Engineer: The target is a DUF2513 domain-containing protein from Vibrionaceae, possibly just one domain of it: MDIDYSVIKAILKKLKEMQSPYVSSDEFYLNYLESNCKGFIFHWHLIIENNLISTNKNEINNILDSGLNPSLQNPLKFSQNSIKQLRLTNRGIDFLSSLEKPEITTIILDKFKNEGLSSVIDITKKLAIKVLEKKIDHIIS

The starting design is a 63-residue minibinder: DALKLLLKMKKAVKDFREDSIEYIEAIKKSEGKEREKLIENFIKNIENFKENVEQFKEAAKKL

Predicted complex (target, then binder):
Amino acid sequence: MDIDYSVIKAILKKLKEMQSPYVSSDEFYLNYLESNCKGFIFHWHLIIENNLISTNKNEINNILDSGLNPSLQNPLKFSQNSIKQLRLTNRGIDFLSSLEKPEITTIILDKFKNEGLSSVIDITKKLAIKVLEKKIDHIIS
Amino acid sequence: DALKLLLKMKKAVKDFREDSIEYIEAIKKSEGKEREKLIENFIKNIENFKENVEQFKEAAKKL
């Protein structure tokens, strides 16, 4: 399965909308029960492995730490075996902000489509820094 | 509310039993680092289930 940045954007945006400052995982996962399980699980793995979300206690890097256990045998099924308090990390907020900018998403899809998510996140950080540097130069000059 | 909590608890127990069977079967067929990762994940799933049970107990006290 290929990375779908529109799916990642939708997941991060939903979490941002629901957190206050956290969202209970049982409430959050209701959005993905039954109908969208396979696409969600793949992208939720990537999101967690890239530290785009955390719990109220720690950063997490294993999908099981988010209170969700994907079935080993059925890719369309998962169980929820604890309630965690979820939030976007700063890295997640920044990446979502970048995905909301068409000029950045165009570059990702045109030039970096085949790169891993960690590389794409790092590239978007470098692009954001370059934009900021140009703004600072303009202000100072 | 009591009925909803009971149904959630029964589903959680059923899900945990099914998940555990999957982990045990996968661990038996695996070796090396793959087996170590499956064992680690199985332990995490057990710890999450214990937390889920505590969360059910706290919810029951509020009924």
């Amino acid at each position: 399965m290929d990375i779908d940045y529109s799916v990642i954007k939708a997941i991060l945006k939903k979490l941002k909308e629901m957190q206050s400052p956290y969202v209970s995982s049982d409430e959050f996962y209701l959005n993905y029960l039954e109908s969208n399980c396979k696409g969600f699980i793949f992208h939720w793995h990537l999101i967690i492995e890239n530290n785009l979300i955390s719990t109220n206690k720690n950063e997490i890097n294993n999908i099981l730490d988010s209170g969700l256990n994907p079935s080993l045998q059925n890719p369309l099924k998962f169980s929820q075996n604890s309630i965690k308090q979820l939030r976007l990390t700063n890295r997640g907020i920044d990446f979502l902000s970048s995905l909301e900018k068409p000029e950045i998403t165009t570059i990702i899809l045109d030039k970096f489509k085949n790169e891993g998510l960690s590389s794409v996140i790092d590239i978007t950080k470098k692009l954001a820094i370059k934009v900021l540097e140009k703004k600072i130069d303009h202000i100072i000059s | 509310d009591a009925l909803k909590l009971l149904l959630k608890m029964k589903k959680a127990v059923k899900d945990f039993r099914e998940d555990s069977i999957e982990y045990i079967e996968a661990i038996k067929k695996s070796e090396g680092k793959e087996r170590e990762k499956l064992i680690e994940n199985f332990i995490k799933n057990i710890e999450n289930f214990k937390e889920n049970v505590e969360q059910f107990k706290e919810a029951a006290k509020k009924l």

How does it sit?

Analyst: Every structure and binding change here is a computed prediction, not an observation. The binder's first helix lies against target Asn69, Ser71, Leu72, Gln73, Lys77 and Ser79. Its second meets target Asn62, Leu64, Asp65 and the loop from Asn81 to Lys84.

Engineer: What does Glu18Phe/Tyr23Phe/Gln55Lys do to the binder?

Analyst: Glu18 forms a salt bridge with target Lys77, Tyr23 hydrogen-bonds to Asn69 and leans on Leu72, and Gln55 bonds to Ile83's backbone. Predicted binding is greatly reduced. No reliable pose emerges, so blame cannot be divided.

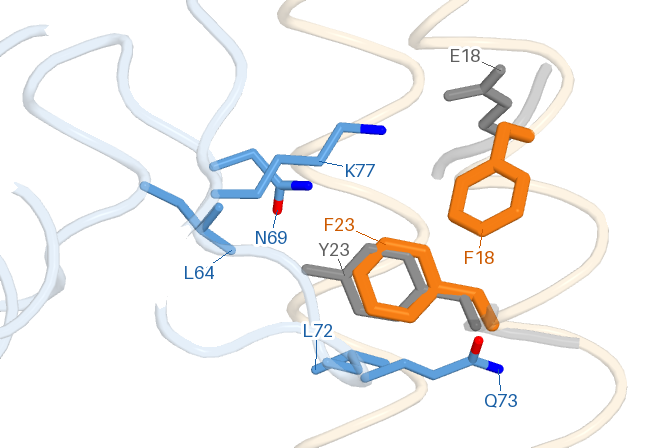
Tyr23Phe and Glu18Phe overlaid on the earlier pose near target Asn69, Leu72 and Lys77, with old side chains gray, new ones orange and target residues blue. Here and below, any dashes link polar atoms that lie close in one sampled model; the text follows the consensus of the predictions, so the two can differ.

Engineer: And Gln55Ile alone?

Analyst: Gln55 both rests against target Ile83 and bonds to its backbone. This variant underperforms in silico. Isoleucine only grazes Ile83 and has no amide for the hydrogen bond, which probably outweighs a new salt bridge from binder Lys8 to target Asp26.

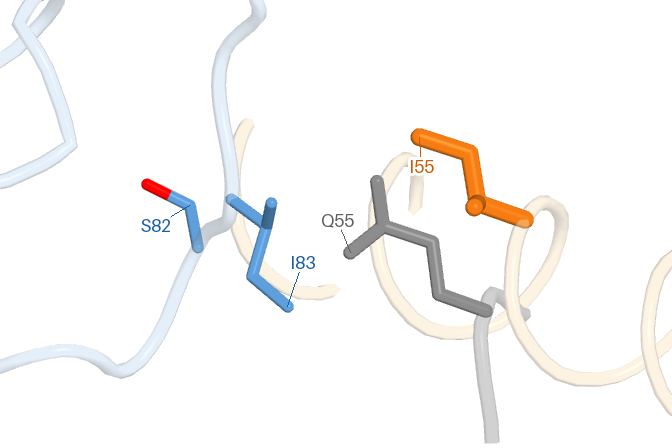
Gln55Ile beside target Ser82 and Ile83.

Engineer: What about Asp15Tyr/Glu18Ala/Asn48Asp?

Analyst: Asp15 touches target Ser79, Glu18 pairs with Lys77, and Asn48 bonds to Lys84 and Leu64's backbone. Predicted binding falls sharply, with no dependable pose. Lost charge pairing or a lost hydrogen-bond donor could contribute.

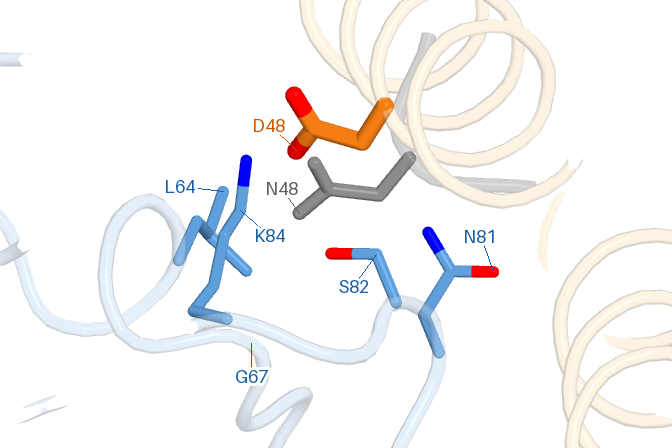
Asn48Asp near target Leu64, Asn81, Ser82 and Lys84.

Engineer: Asn45Leu?

Analyst: Asn45 hydrogen-bonds to target Asn81. Predicted binding is essentially unchanged. Leucine settles against target Asn69, which loses its bond to binder Tyr23. New packing may offset the lost bonds, and the starting design remains the working design.

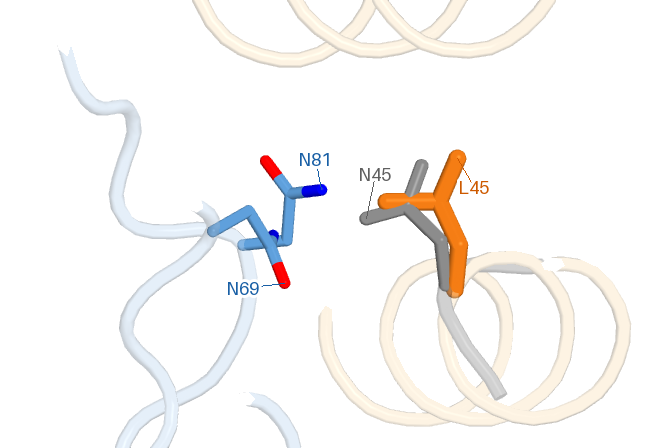
Asn45Leu with target Asn69 and Asn81.

Engineer: How does Asp19Ser/Tyr23His/Glu51His fare?

Analyst: Asp19 bonds to target Asn69 and Ser79, Tyr23 contacts Asn69 and Leu72, and Glu51 pairs with Lys84. The variant underperforms badly in silico. Its placement is too uncertain to show which change matters.

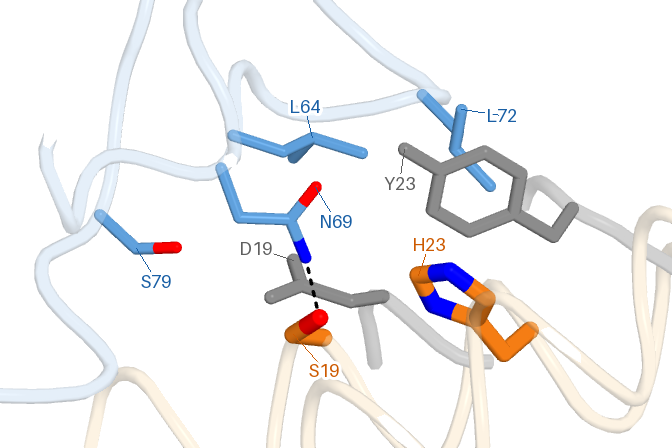
Tyr23His and Asp19Ser near target Asn69, Leu72 and Ser79.

Engineer: Take Asp19Gly/Asn41Leu/Asn52Arg.

Analyst: Alongside Asp19's bonds, Asn41 bonds to target Asn62 and touches Leu64, while Asn52 lies against Asn81 and Ser82. Predicted binding is reduced. Arg52 extends to Ile83, but Gly19 hardly reaches Asn69 and Leu41 retains only Leu64. The missing hydrogen bonds are a plausible cause, as is glycine's tendency to loosen helices.

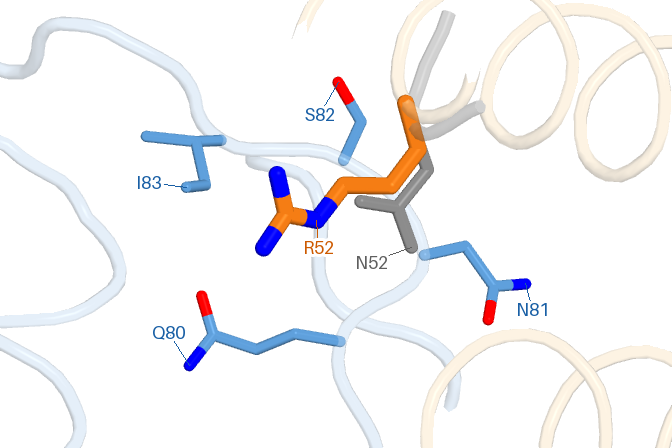
Asn52Arg beside target Asn81, Ser82 and Ile83.

Engineer: And Glu25Ala/Lys44Leu/Gln55Ala?

Analyst: Glu25 has no lasting contact, Lys44 lies along target Asn62 and Leu64 and pairs with Asp65, and Gln55 holds Ile83. The combination underperforms in silico. Leu44 touches the same residues without the charge, and Ala55 loses contact. Either could hurt, as could the bonds to target Asn69 lost elsewhere.

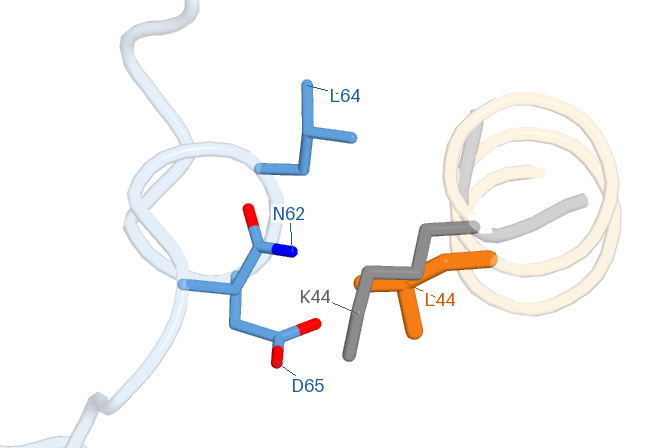
Lys44Leu against target Asn62, Leu64 and Asp65.

Engineer: What happens with Asp19His?

Analyst: Asp19 bridges target Asn69 and Ser79 through hydrogen bonds. Predicted binding is improved, and this becomes the working design. Histidine keeps the Ser79 bond, packs against Asn69 and bonds to its backbone. The ring likely helps by adding surface while staying polar. Nearby, binder Asn45 switches its bond from target Asn81 to Asn69, and binder Tyr23 gives up its own.

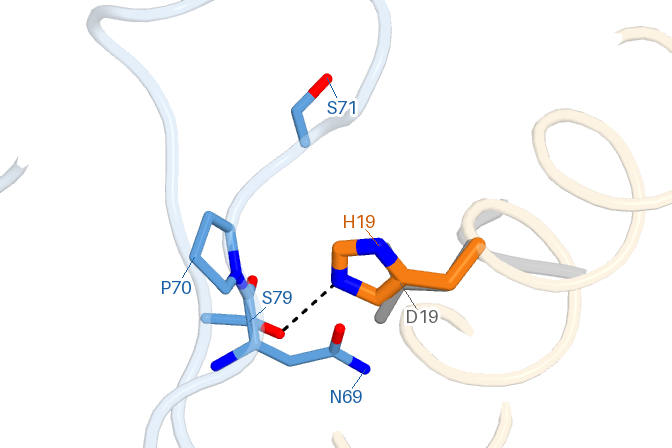
Asp19His with target Asn69, Pro70, Ser71 and Ser79.

Engineer: What about Asn48Tyr/Asn52Arg/Ala59Glu?

Analyst: Asn48 contacts target Leu64, Asn81 and Lys84, Asn52 touches Ser82, and Ala59 has no regular partner. This outperforms the working design in silico, so all three are carried forward. Tyr48 spreads across Leu64, Asp65, Asn81 and Lys84, hydrogen-bonding to Asp65. Arg52 reaches Ser82 and Ile83, Glu59 makes no stable contact, and binder Glu25 gains a bond to target Gln73. Broader coverage probably helps, though this step cannot apportion credit.

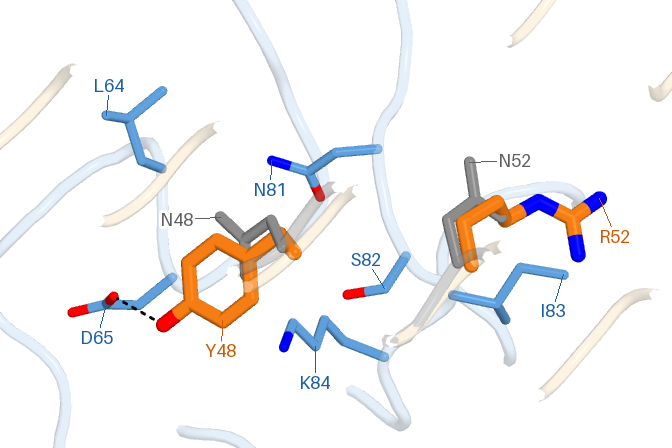
Asn48Tyr and Asn52Arg among target Leu64, Asp65 and Asn81 through Lys84.

Engineer: Lys44Gln?

Analyst: Lys44 rests on target Asn62 and Leu64 and forms a salt bridge with Asp65. Predicted binding is reduced. Glutamine still touches Leu64 and hydrogen-bonds to Asn62 and Asp65, suggesting that neutral bonds cannot replace the charge pair.

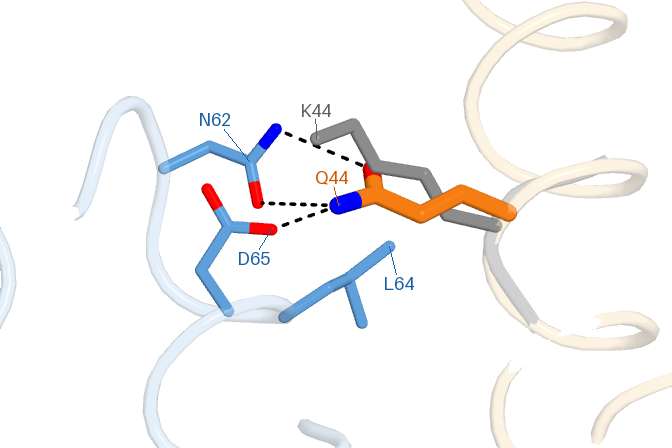
Lys44Gln beside target Asn62, Leu64 and Asp65.

Engineer: And Tyr23Trp?

Analyst: Tyr23 now simply leans on target Leu72. Tryptophan underperforms in silico. It keeps that contact, while binder Lys44 loses target Asn62 and binder Gln55 loses target Ser82. The larger ring may shift the binder, but other contacts appear too, so the cause is unclear.

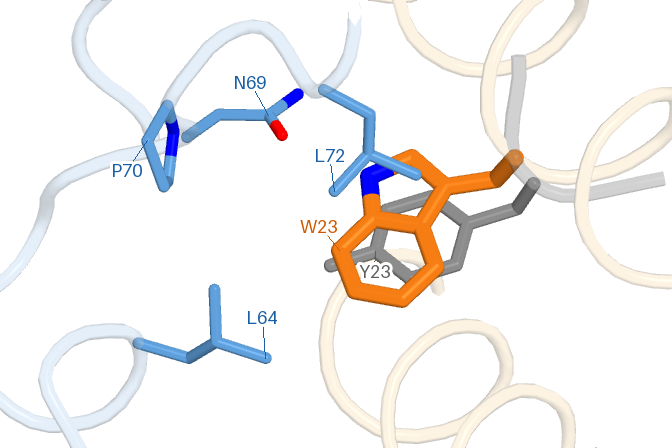
Tyr23Trp near target Leu64, Asn69, Pro70 and Leu72.

Engineer: What does Glu22Tyr/Lys37Arg/Tyr48Leu give?

Analyst: Glu22 nestles along target Ser71, Leu72 and Gln73, bonding to Ser71 and Leu72's backbone. Lys37 brushes Asn62, and Tyr48 spans Leu64, Asp65, Asn81 and Lys84. Predicted binding drops steeply, and no trustworthy pose remains. Disturbing well-connected residues on both helices may be too much.

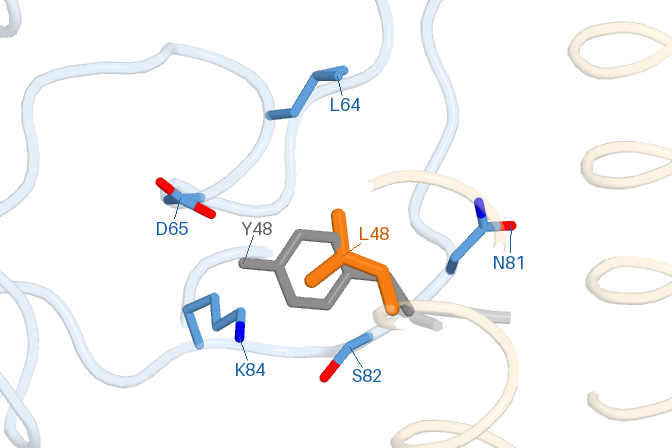
Tyr48Leu near target Leu64, Asp65, Asn81 and Lys84.

Engineer: Asp15Ile?

Analyst: Asp15 just rests against target Ser79. Predicted binding is greatly reduced. Isoleucine touches Ser79 too, but binder His19, a helical turn away, loses its bonds to Ser79 and Asn69's backbone. Aspartate may therefore matter by supporting its neighbor.

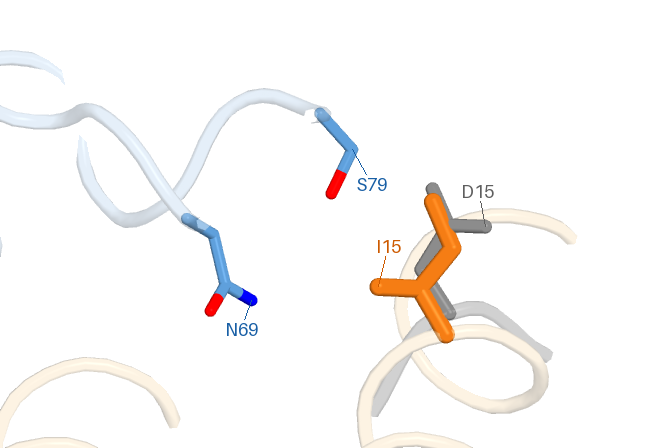
Asp15Ile with target Asn69 and Ser79.

Engineer: How about Tyr48Thr?

Analyst: Tyr48 covers target Leu64, Asp65, Asn81 and Lys84. Threonine underperforms in silico. It touches and bonds to Asn81 only, and binder Glu25 loses target Gln73. As a lone change, this suggests that tyrosine's reach matters.

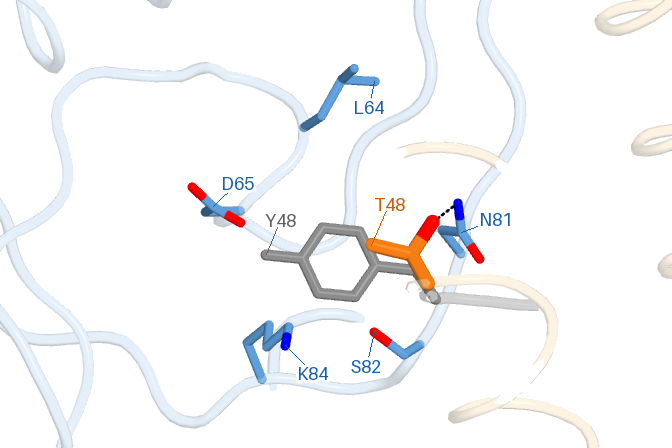
Tyr48Thr among target Leu64, Asp65, Asn81 and Lys84.

Engineer: And Asp15Asn/Asn45Tyr/Tyr48Asn?

Analyst: Asp15 touches target Ser79, Asn45 bonds to Asn69, and Tyr48 reaches from Asp65 to Lys84. The set underperforms heavily in silico. Asn15 stays on Ser79, Tyr45 meets Asn69 and Asn81, and Asn48 bonds to Lys84 and Leu64's backbone but misses Asp65. Binder His19 again loses its backbone bond, so both helices may suffer.

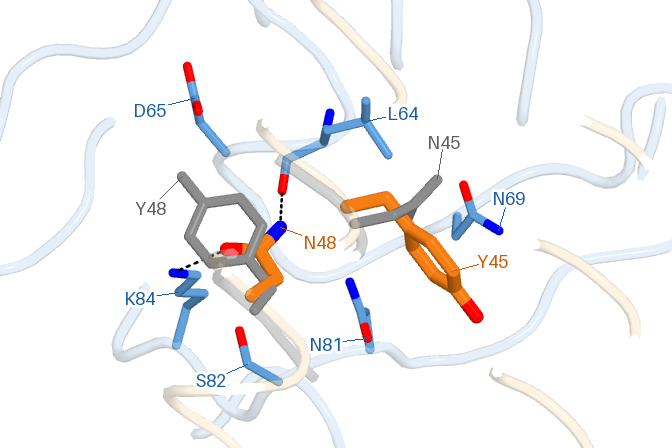
Tyr48Asn and Asn45Tyr near target Leu64, Asp65, Asn69, Asn81 and Lys84.

Engineer: Gln55Leu?

Analyst: Gln55 lies against target Ser82 and Ile83, bonding to the latter's backbone. Predicted binding is reduced. Leucine packs against Ile83 but cannot make that bond. As with isoleucine, hydrophobic contact seems a poor substitute.

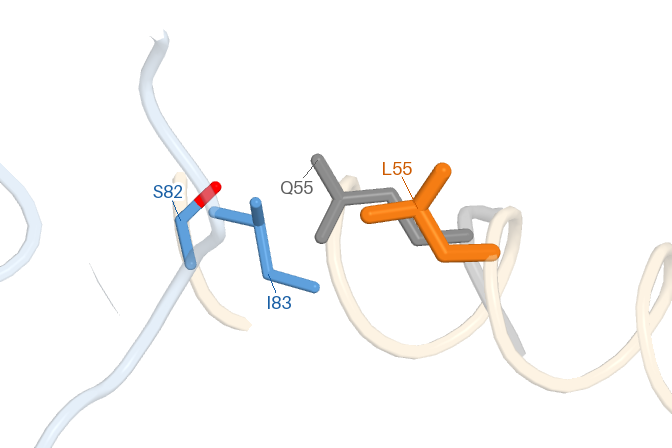
Gln55Leu beside target Ser82 and Ile83.

Engineer: What about Glu22Val/Glu51Ala/Gln55Arg?

Analyst: Glu22 holds the target's Ser71 loop, Glu51 bonds to Ser82 and pairs with Lys84, and Gln55 bonds to Ile83. In silico, this underperforms by a wide margin and finds no convincing pose. Several polar links are at stake, and none can be singled out.

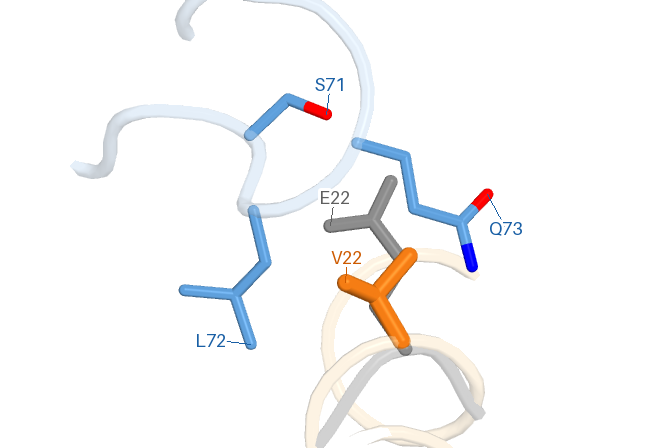
Glu22Val overlaid on the earlier pose near target Ser71, Leu72 and Gln73.

Engineer: And His19Asp/Tyr48Asn/Arg52Asn?

Analyst: His19 engages target Asn69 and Ser79, Tyr48 covers the patch around Asp65, and Arg52 touches Ser82 and Ile83. Predicted binding is much reduced. Asp19 and Asn48 resume their original contacts, while Asn52 only skims Gln80 and Asn81. This is the starting design plus Glu59, so that glutamate apparently cannot sustain the gains alone.

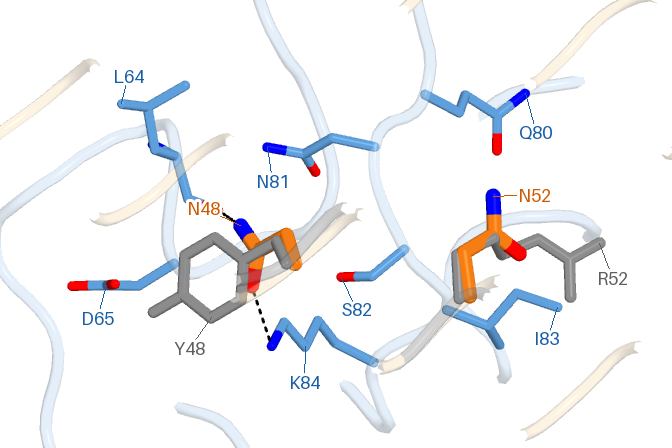
Tyr48Asn and Arg52Asn near target Leu64, Asp65 and Gln80 through Lys84.

Engineer: Lys44Ala?

Analyst: Lys44 pairs with target Asp65 and lies along Asn62 and Leu64. Predicted binding falls dramatically, leaving no credible pose. Alanine removes both charge and reach, which may explain why it costs more than glutamine.

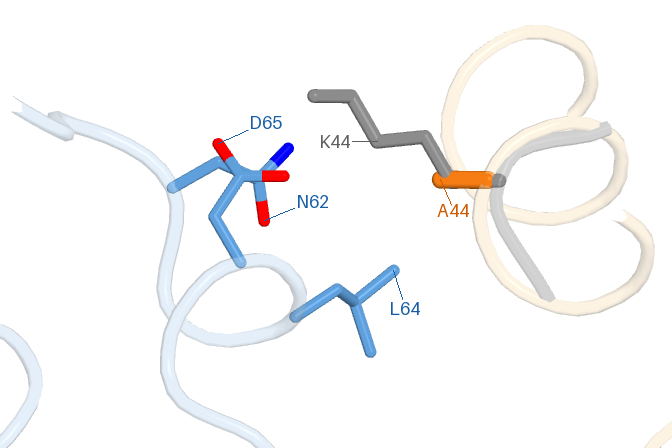
Lys44Ala overlaid on the earlier pose near target Asn62, Leu64 and Asp65.

Engineer: Which design comes out best?

Analyst: The one carrying Asp19His/Asn48Tyr/Asn52Arg/Ala59Glu, which far outperforms the start in silico and has a confidently predicted interface: DALKLLLKMKKAVKDFREHSIEYIEAIKKSEGKEREKLIENFIKNIEYFKERVEQFKEEAKKL

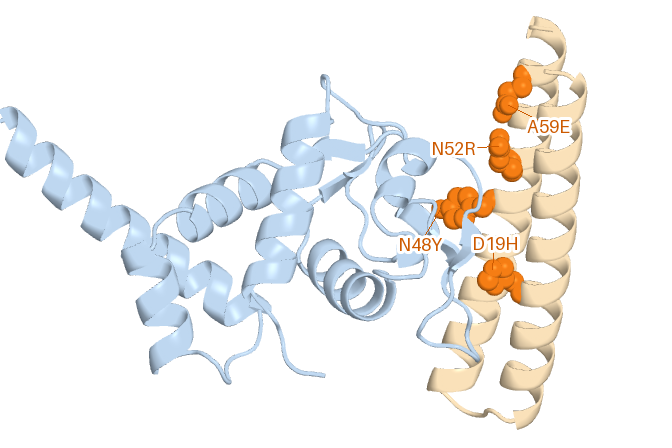
The whole final complex, target pale blue and binder pale orange, with side chains that differ from the start as orange spheres.

Engineer: What does this target want from a binder?

Analyst: The predictions favor side chains that combine packing with polar bonding. On the binder's first helix, that means His19 against target Asn69 and Ser79, with Asp15 beside it. On the second, it means positively charged Lys44 at target Asp65, Tyr48's ring and hydroxyl across Leu64, Asp65, Asn81 and Lys84, and Gln55's amide at Ile83's backbone.

Binder Glu18 and Glu51 pair with target Lys77 and Lys84, Glu22 holds the Ser71 loop, and Arg52 reaches Ser82 and Ile83. These look worth keeping, though none is changed alone. Binder position 45 tolerates leucine. The predictions argue against removing the charge at 44, shrinking 48, enlarging Tyr23 to tryptophan, or putting purely hydrophobic side chains at 15 or 55.